# Nanobody variants against 30S ribosomal protein S8

Target, S8 from Halobacteriales (possibly a single domain): MDDQAIKNEIVYAMVRKRITGGNKKQVTTIVGMPLPSHLEGRGKALIDDLVQDGVVERYGGGHRANVRLSSLDAGVAYLRANDGEVPFGFE

Starting nanobody (VHH): QWQLVESGGGLVQAGGSLRLSCTASGFTSYIGVVGWYRQTAGNEREWVASIFRNTTTFYADSVKGRFTISRDNAKNTVYLQMNSLKPEDTAVYYCAAFGDRSRGPSWGQGTPVTVSS

The site is mostly helical. Binder F52 lies against target A5, I6, E9, L35 and L39, while binder F98 covers the target's P34–P36 loop. Binder W47, S50 and F58 surround target H38, and binder R53 and D100 form salt bridges with target E9 and R16, respectively.

All structures and outcomes here are computed predictions, with no experiment behind them. Numbering is sequential along each chain. Each variant is made from and compared with the template, the best design so far, and only an improvement is carried forward. All substitutions are in the binder.

## S29->L, F52->D, S102->Y

With S29->L, F52->D and S102->Y, the binder is predicted to hold the target far more loosely. No reliable pose emerges. Replacing the F52 ring with a carboxylate beside target E9 is a plausible cause, though the three changes are not separated.

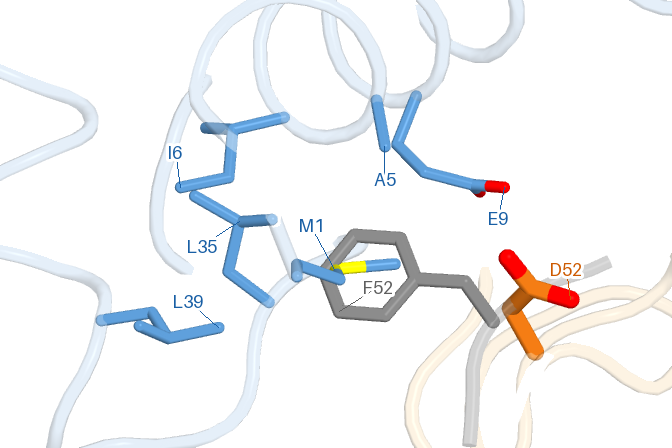
F52->D beside target M1, A5, I6, E9, L35 and L39, with the old side chain gray, the new one orange and target residues blue. The close-ups each come from a single predicted structure, whose polar contacts are dashed; a bond that most other predictions lack is treated as absent in the text.

## S102->E

Bearing S102->E, the binder is predicted to bind more strongly. This CDR3 serine only grazes target T29 and M33, whereas the longer, negatively charged glutamate forms a salt bridge with target K25, the likely source of the gain. This variant becomes the template.

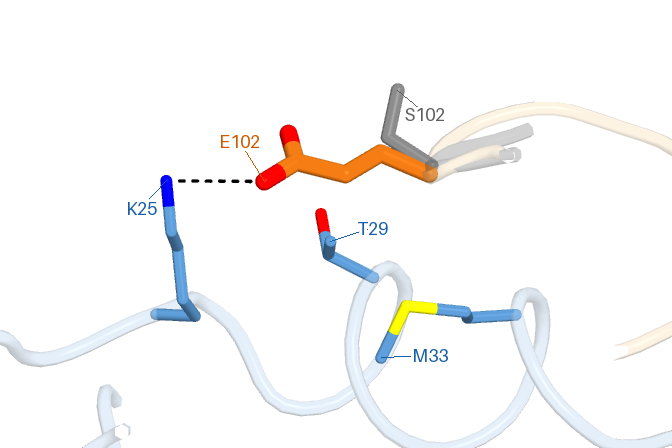
S102->E with target K25, T29 and M33.

## V33->K, F58->K, F98->V

For the V33->K, F58->K, F98->V variant, modelled binding is far weaker than the template's. In the template, V33 rests on target E9 and P36, F58 on target D2, H38 and L39, and F98 on the target loop. The variant has no dependable pose, perhaps because two charges and a smaller side chain disrupt this packing.

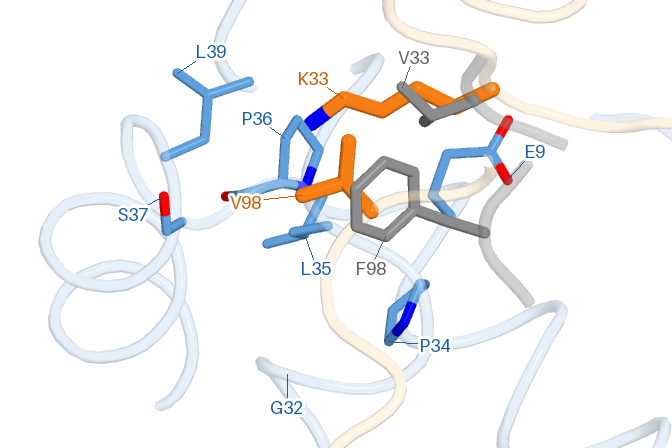
F98->V and V33->K laid onto the template's pose, near target E9, P34, L35 and P36.

## Y30->F, F52->G, R101->L

Of the template and the Y30->F, F52->G, R101->L variant, the better predicted binder is by far the template. The variant cannot be placed with confidence. Binder Y30 and R101 only brush target Y12 and M33, respectively, so suspicion falls on removing the well-packed F52 side chain.

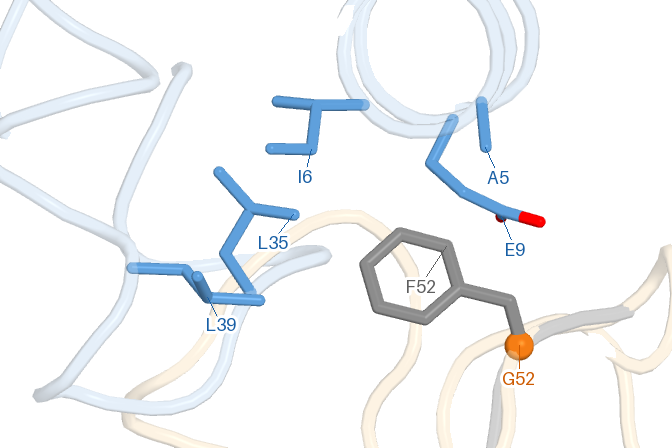
F52->G laid onto the template's pose, with target A5, I6, E9, L35 and L39.

## R53->H, F98->V

In terms of binding, R53->H with F98->V is expected to make the binder far inferior to the template. No clear pose remains. Histidine, shorter and mostly neutral, is unlikely to preserve the salt bridge to target E9, and valine offers the target loop less surface than phenylalanine.

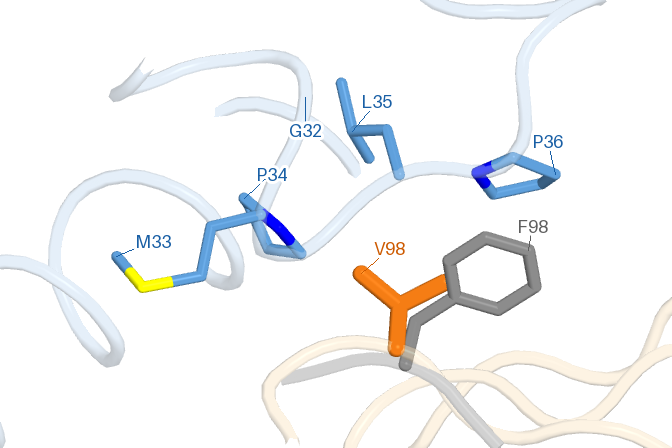
F98->V laid onto the template's pose, against target G32 through P36.

## Y30->D, S50->F

With Y30->D and S50->F, the binder is predicted to bind more loosely. Where Y30 skims target Y12, D30 hydrogen-bonds to it and adds a salt bridge to target R16. F50 packs against target P36 and H38, but the serine's hydrogen bond to H38 disappears, as does binder F58's contact there. Disturbing the surroundings of H38 may outweigh the new polar contacts.

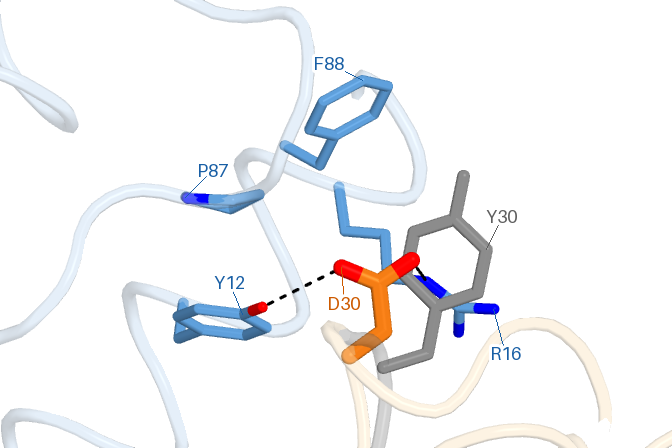
Y30->D with target Y12, R16, P87 and F88.

## F98->N

Bearing F98->N alone, the binder is predicted to bind much less strongly. Asparagine hydrogen-bonds to the backbone of target M33 and L35, but of the ring's packing partners it keeps only P34. Binder S50 loses its hydrogen bond to target H38, F58 its packing there, and G99 its backbone bond to target M33. Polar contacts appear to be a poor exchange for an aromatic face on this proline-rich loop.

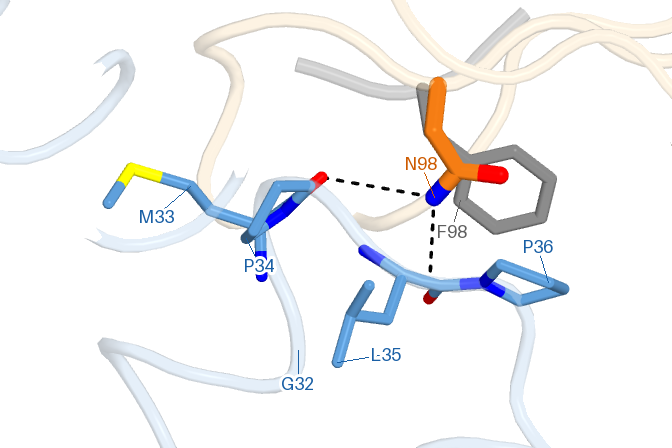
F98->N against target G32 through P36.

## R53->Y, R103->G

For the R53->Y, R103->G variant, modelled binding is stronger than the template's. Y53 keeps the contact with target E85 but gives up Y12 and the E9 salt bridge. Binder Y30 now packs against both and hydrogen-bonds to E9, which may compensate, while binder D100 loses a backbone hydrogen bond to target K17. Position 103 has no steady contact before or after, but could act through CDR3 flexibility. Both substitutions enter the template.

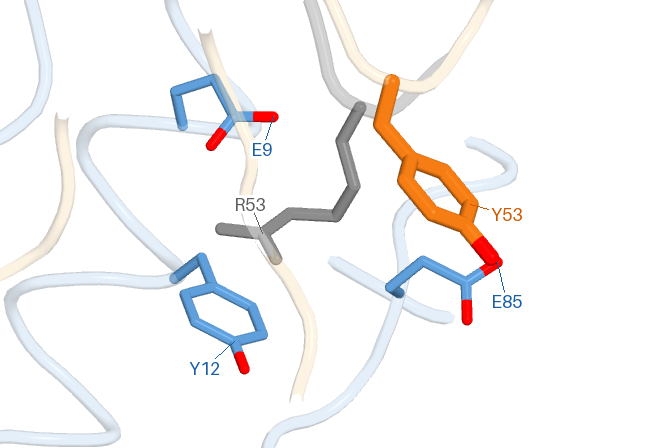
R53->Y with target E9, Y12 and E85.

## V33->K, F52->M, F98->S

Between the template and the V33->K, F52->M, F98->S variant, the prediction strongly favors the template. The variant finds no trustworthy pose. It removes two rings that meet target L35 and puts a charge where valine touches target P36, probably eroding the nonpolar center of the interface.

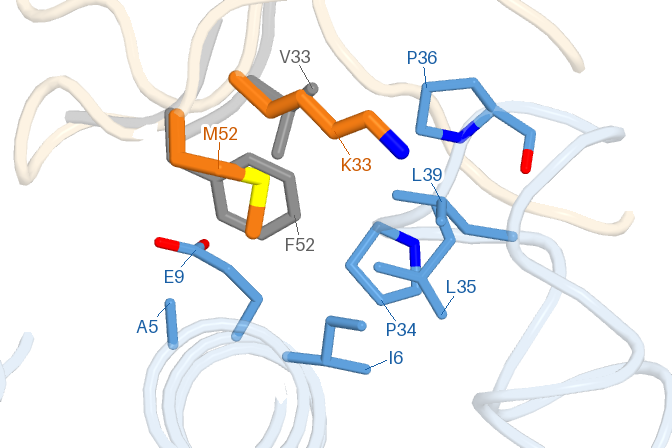
F52->M and V33->K laid onto the template's pose, near target A5, I6, E9, L35 and P36.

## G32->S, Y53->K, D100->I

G32->S, Y53->K and D100->I are expected to make binding far inferior. The pose is uncertain. In the template, G32 grazes target E9, Y53 touches target E85, and D100 lies against target A13, R16 and K17. Isoleucine cannot keep the R16 salt bridge, which is one possible explanation.

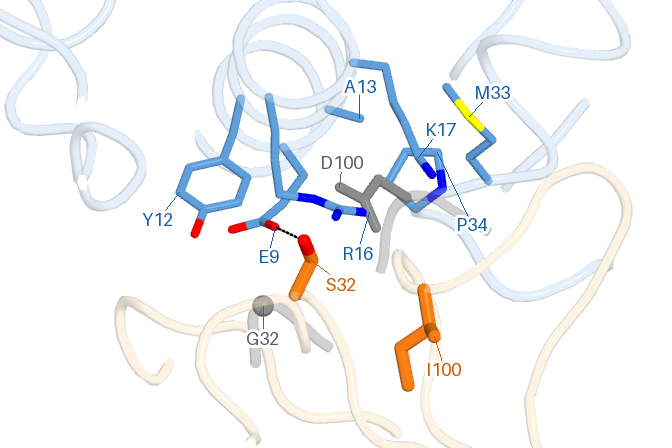
D100->I and G32->S near target E9, Y12, A13, R16 and K17.

## Y30->D

With Y30->D alone, the binder is predicted to bind far more loosely. No convincing pose forms. In this template, Y30 hydrogen-bonds to target E9 and packs against E9, Y12 and E85. Aspartate removes that ring and may be repelled by the two target glutamates.

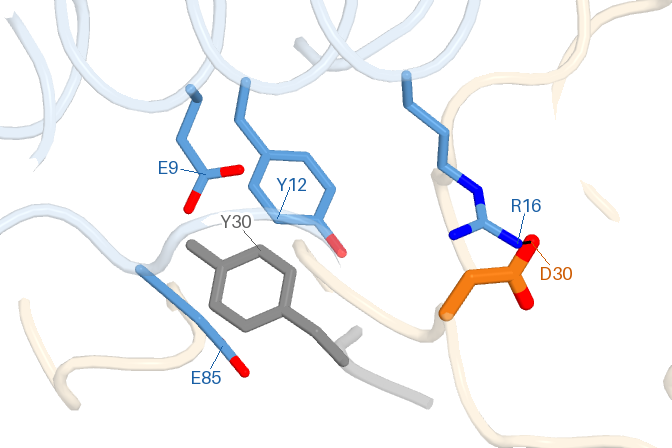
Y30->D with target E9, Y12, R16 and E85.

## Y30->N, Y53->H

Bearing Y30->N and Y53->H, the binder is predicted to bind much less strongly. N30 scarcely reaches target E85, while H53 takes over packing against target E9 and Y12 and hydrogen-bonds to E9. Binder D100 regains its backbone bond to target K17 but loses its packing against A13, R16 and K17. Hydrogen bonding to E9 is apparently not enough.

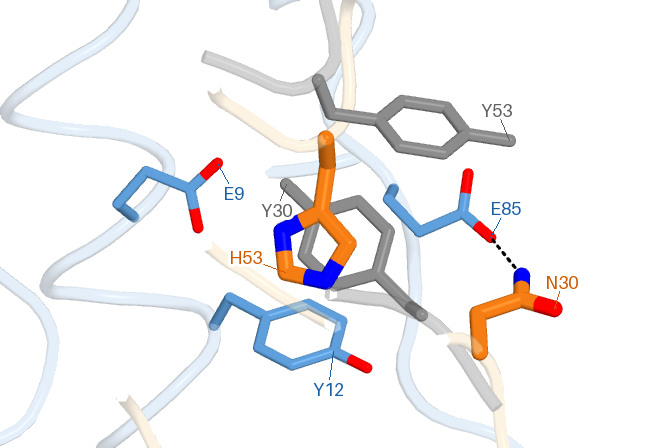
Y53->H and Y30->N with target E9, Y12 and E85.

## G32->N, Y53->H

For the G32->N, Y53->H variant, computed binding is far weaker than the template's. Asparagine may crowd target E9 where glycine just fits, and histidine may alter the contact with target E85. Without a reliable pose, the cause stays open.

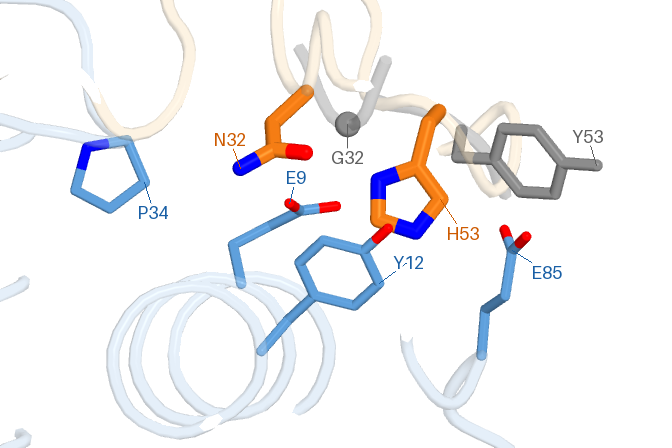
Y53->H and G32->N with target E9, Y12, P34 and E85.

## Y30->E, V33->W

Of the template and the Y30->E, V33->W variant, the template is predicted to bind far better. The variant has no settled placement. Glutamate replaces a hydrogen-bond partner of target E9 with a like charge, and tryptophan may be too bulky for valine's place against target E9 and P36.

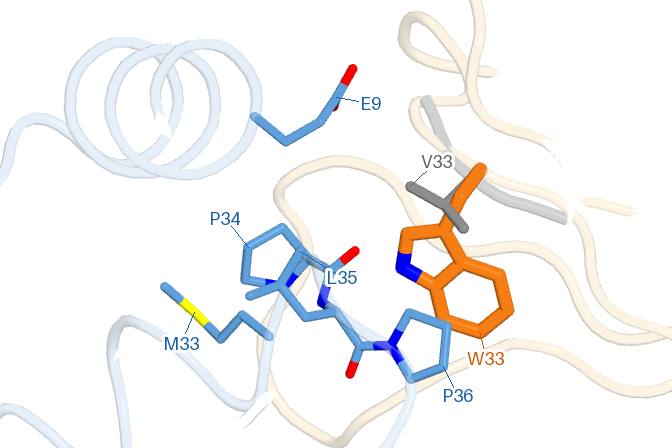
V33->W laid onto the template's pose, with target E9 and M33 through P36.

## T56->I, F58->N, E102->A

T56->I, F58->N and E102->A are expected to leave the binder far inferior to the template. I56 keeps threonine's contact with target D2, but N58 retains only a faint touch on target L39, and A102 loses the salt bridge to target K25. Binder W47 and S50 also lose their hydrogen bonds to target H38, and binder F52 leaves target L35, suggesting widespread loosening.

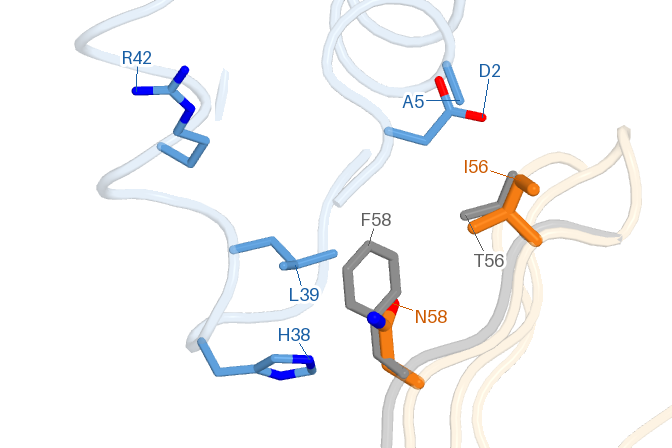
F58->N and T56->I with target D2, A5, H38, L39 and R42.

## Y30->D, F52->L, Y53->R

With Y30->D, F52->L and Y53->R, the binder is predicted to bind more tightly. D30 leaves target E9 to hydrogen-bond with target Y12 and form a salt bridge with R16. R53 trades target E85 for packing against E9 and Y12, with a salt bridge and backbone hydrogen bond to E9. L52 keeps only target A5, and binder T56, D100 and E102 lose contact with target D2, A13 and M33, respectively.

Since Y30->D alone fares badly, the likely reading is that arginine covers E9 and frees position 30 for R16. Leucine's contribution is not isolated. All three substitutions are kept.

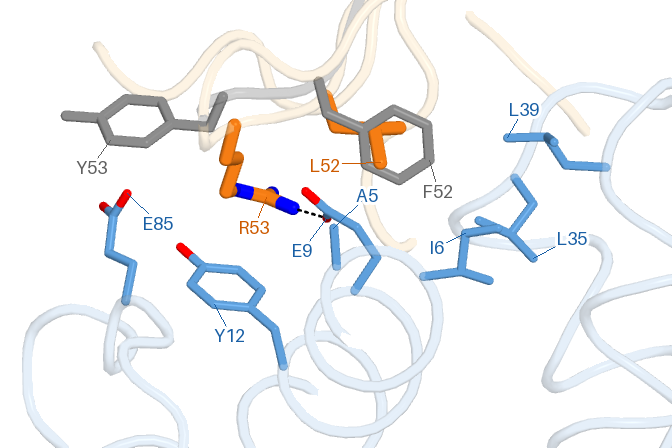
F52->L and Y53->R with target A5, I6, E9, Y12, L35, L39 and E85.

## The resulting design

This last variant is the best overall, with a confidently modelled interface and far better predicted binding than the start. Its net substitutions are Y30->D, F52->L, S102->E and R103->G.

Final sequence: QWQLVESGGGLVQAGGSLRLSCTASGFTSDIGVVGWYRQTAGNEREWVASILRNTTTFYADSVKGRFTISRDNAKNTVYLQMNSLKPEDTAVYYCAAFGDREGGPSWGQGTPVTVSS

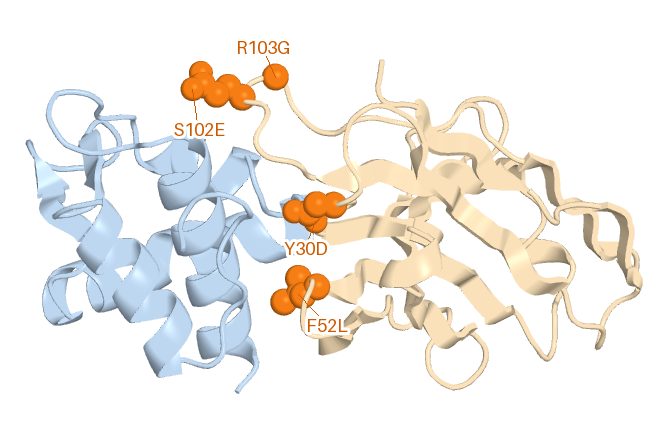
The final complex, with the target pale blue, the binder pale orange and side chains that differ from the start as orange spheres.

## What this target wants

The predictions favor a nonpolar center flanked by complementary charges. An aromatic ring at binder 98 covers the target's P34–P36 loop, with compact V33 alongside, while binder W47, small polar S50 and aromatic F58 enclose target H38. Binder 52 accommodates phenylalanine or, in the final context, leucine. Around this center, acidic binder D30 and D100 pair with target R16, E102 with target K25, and basic R53 with target E9.

Binder positions 30 and 53 are best chosen together: the favored designs have either Y30 or R53 engaging target E9. The predictions argue most directly against asparagine at 98 and against aspartate at 30 when 53 is tyrosine. On the weaker evidence of combined substitutions, they also discourage enlarging G32 or S50, placing charge or bulk at 33, putting glycine or aspartate at 52, and removing the ring at 58 or the acids at 100 and 102.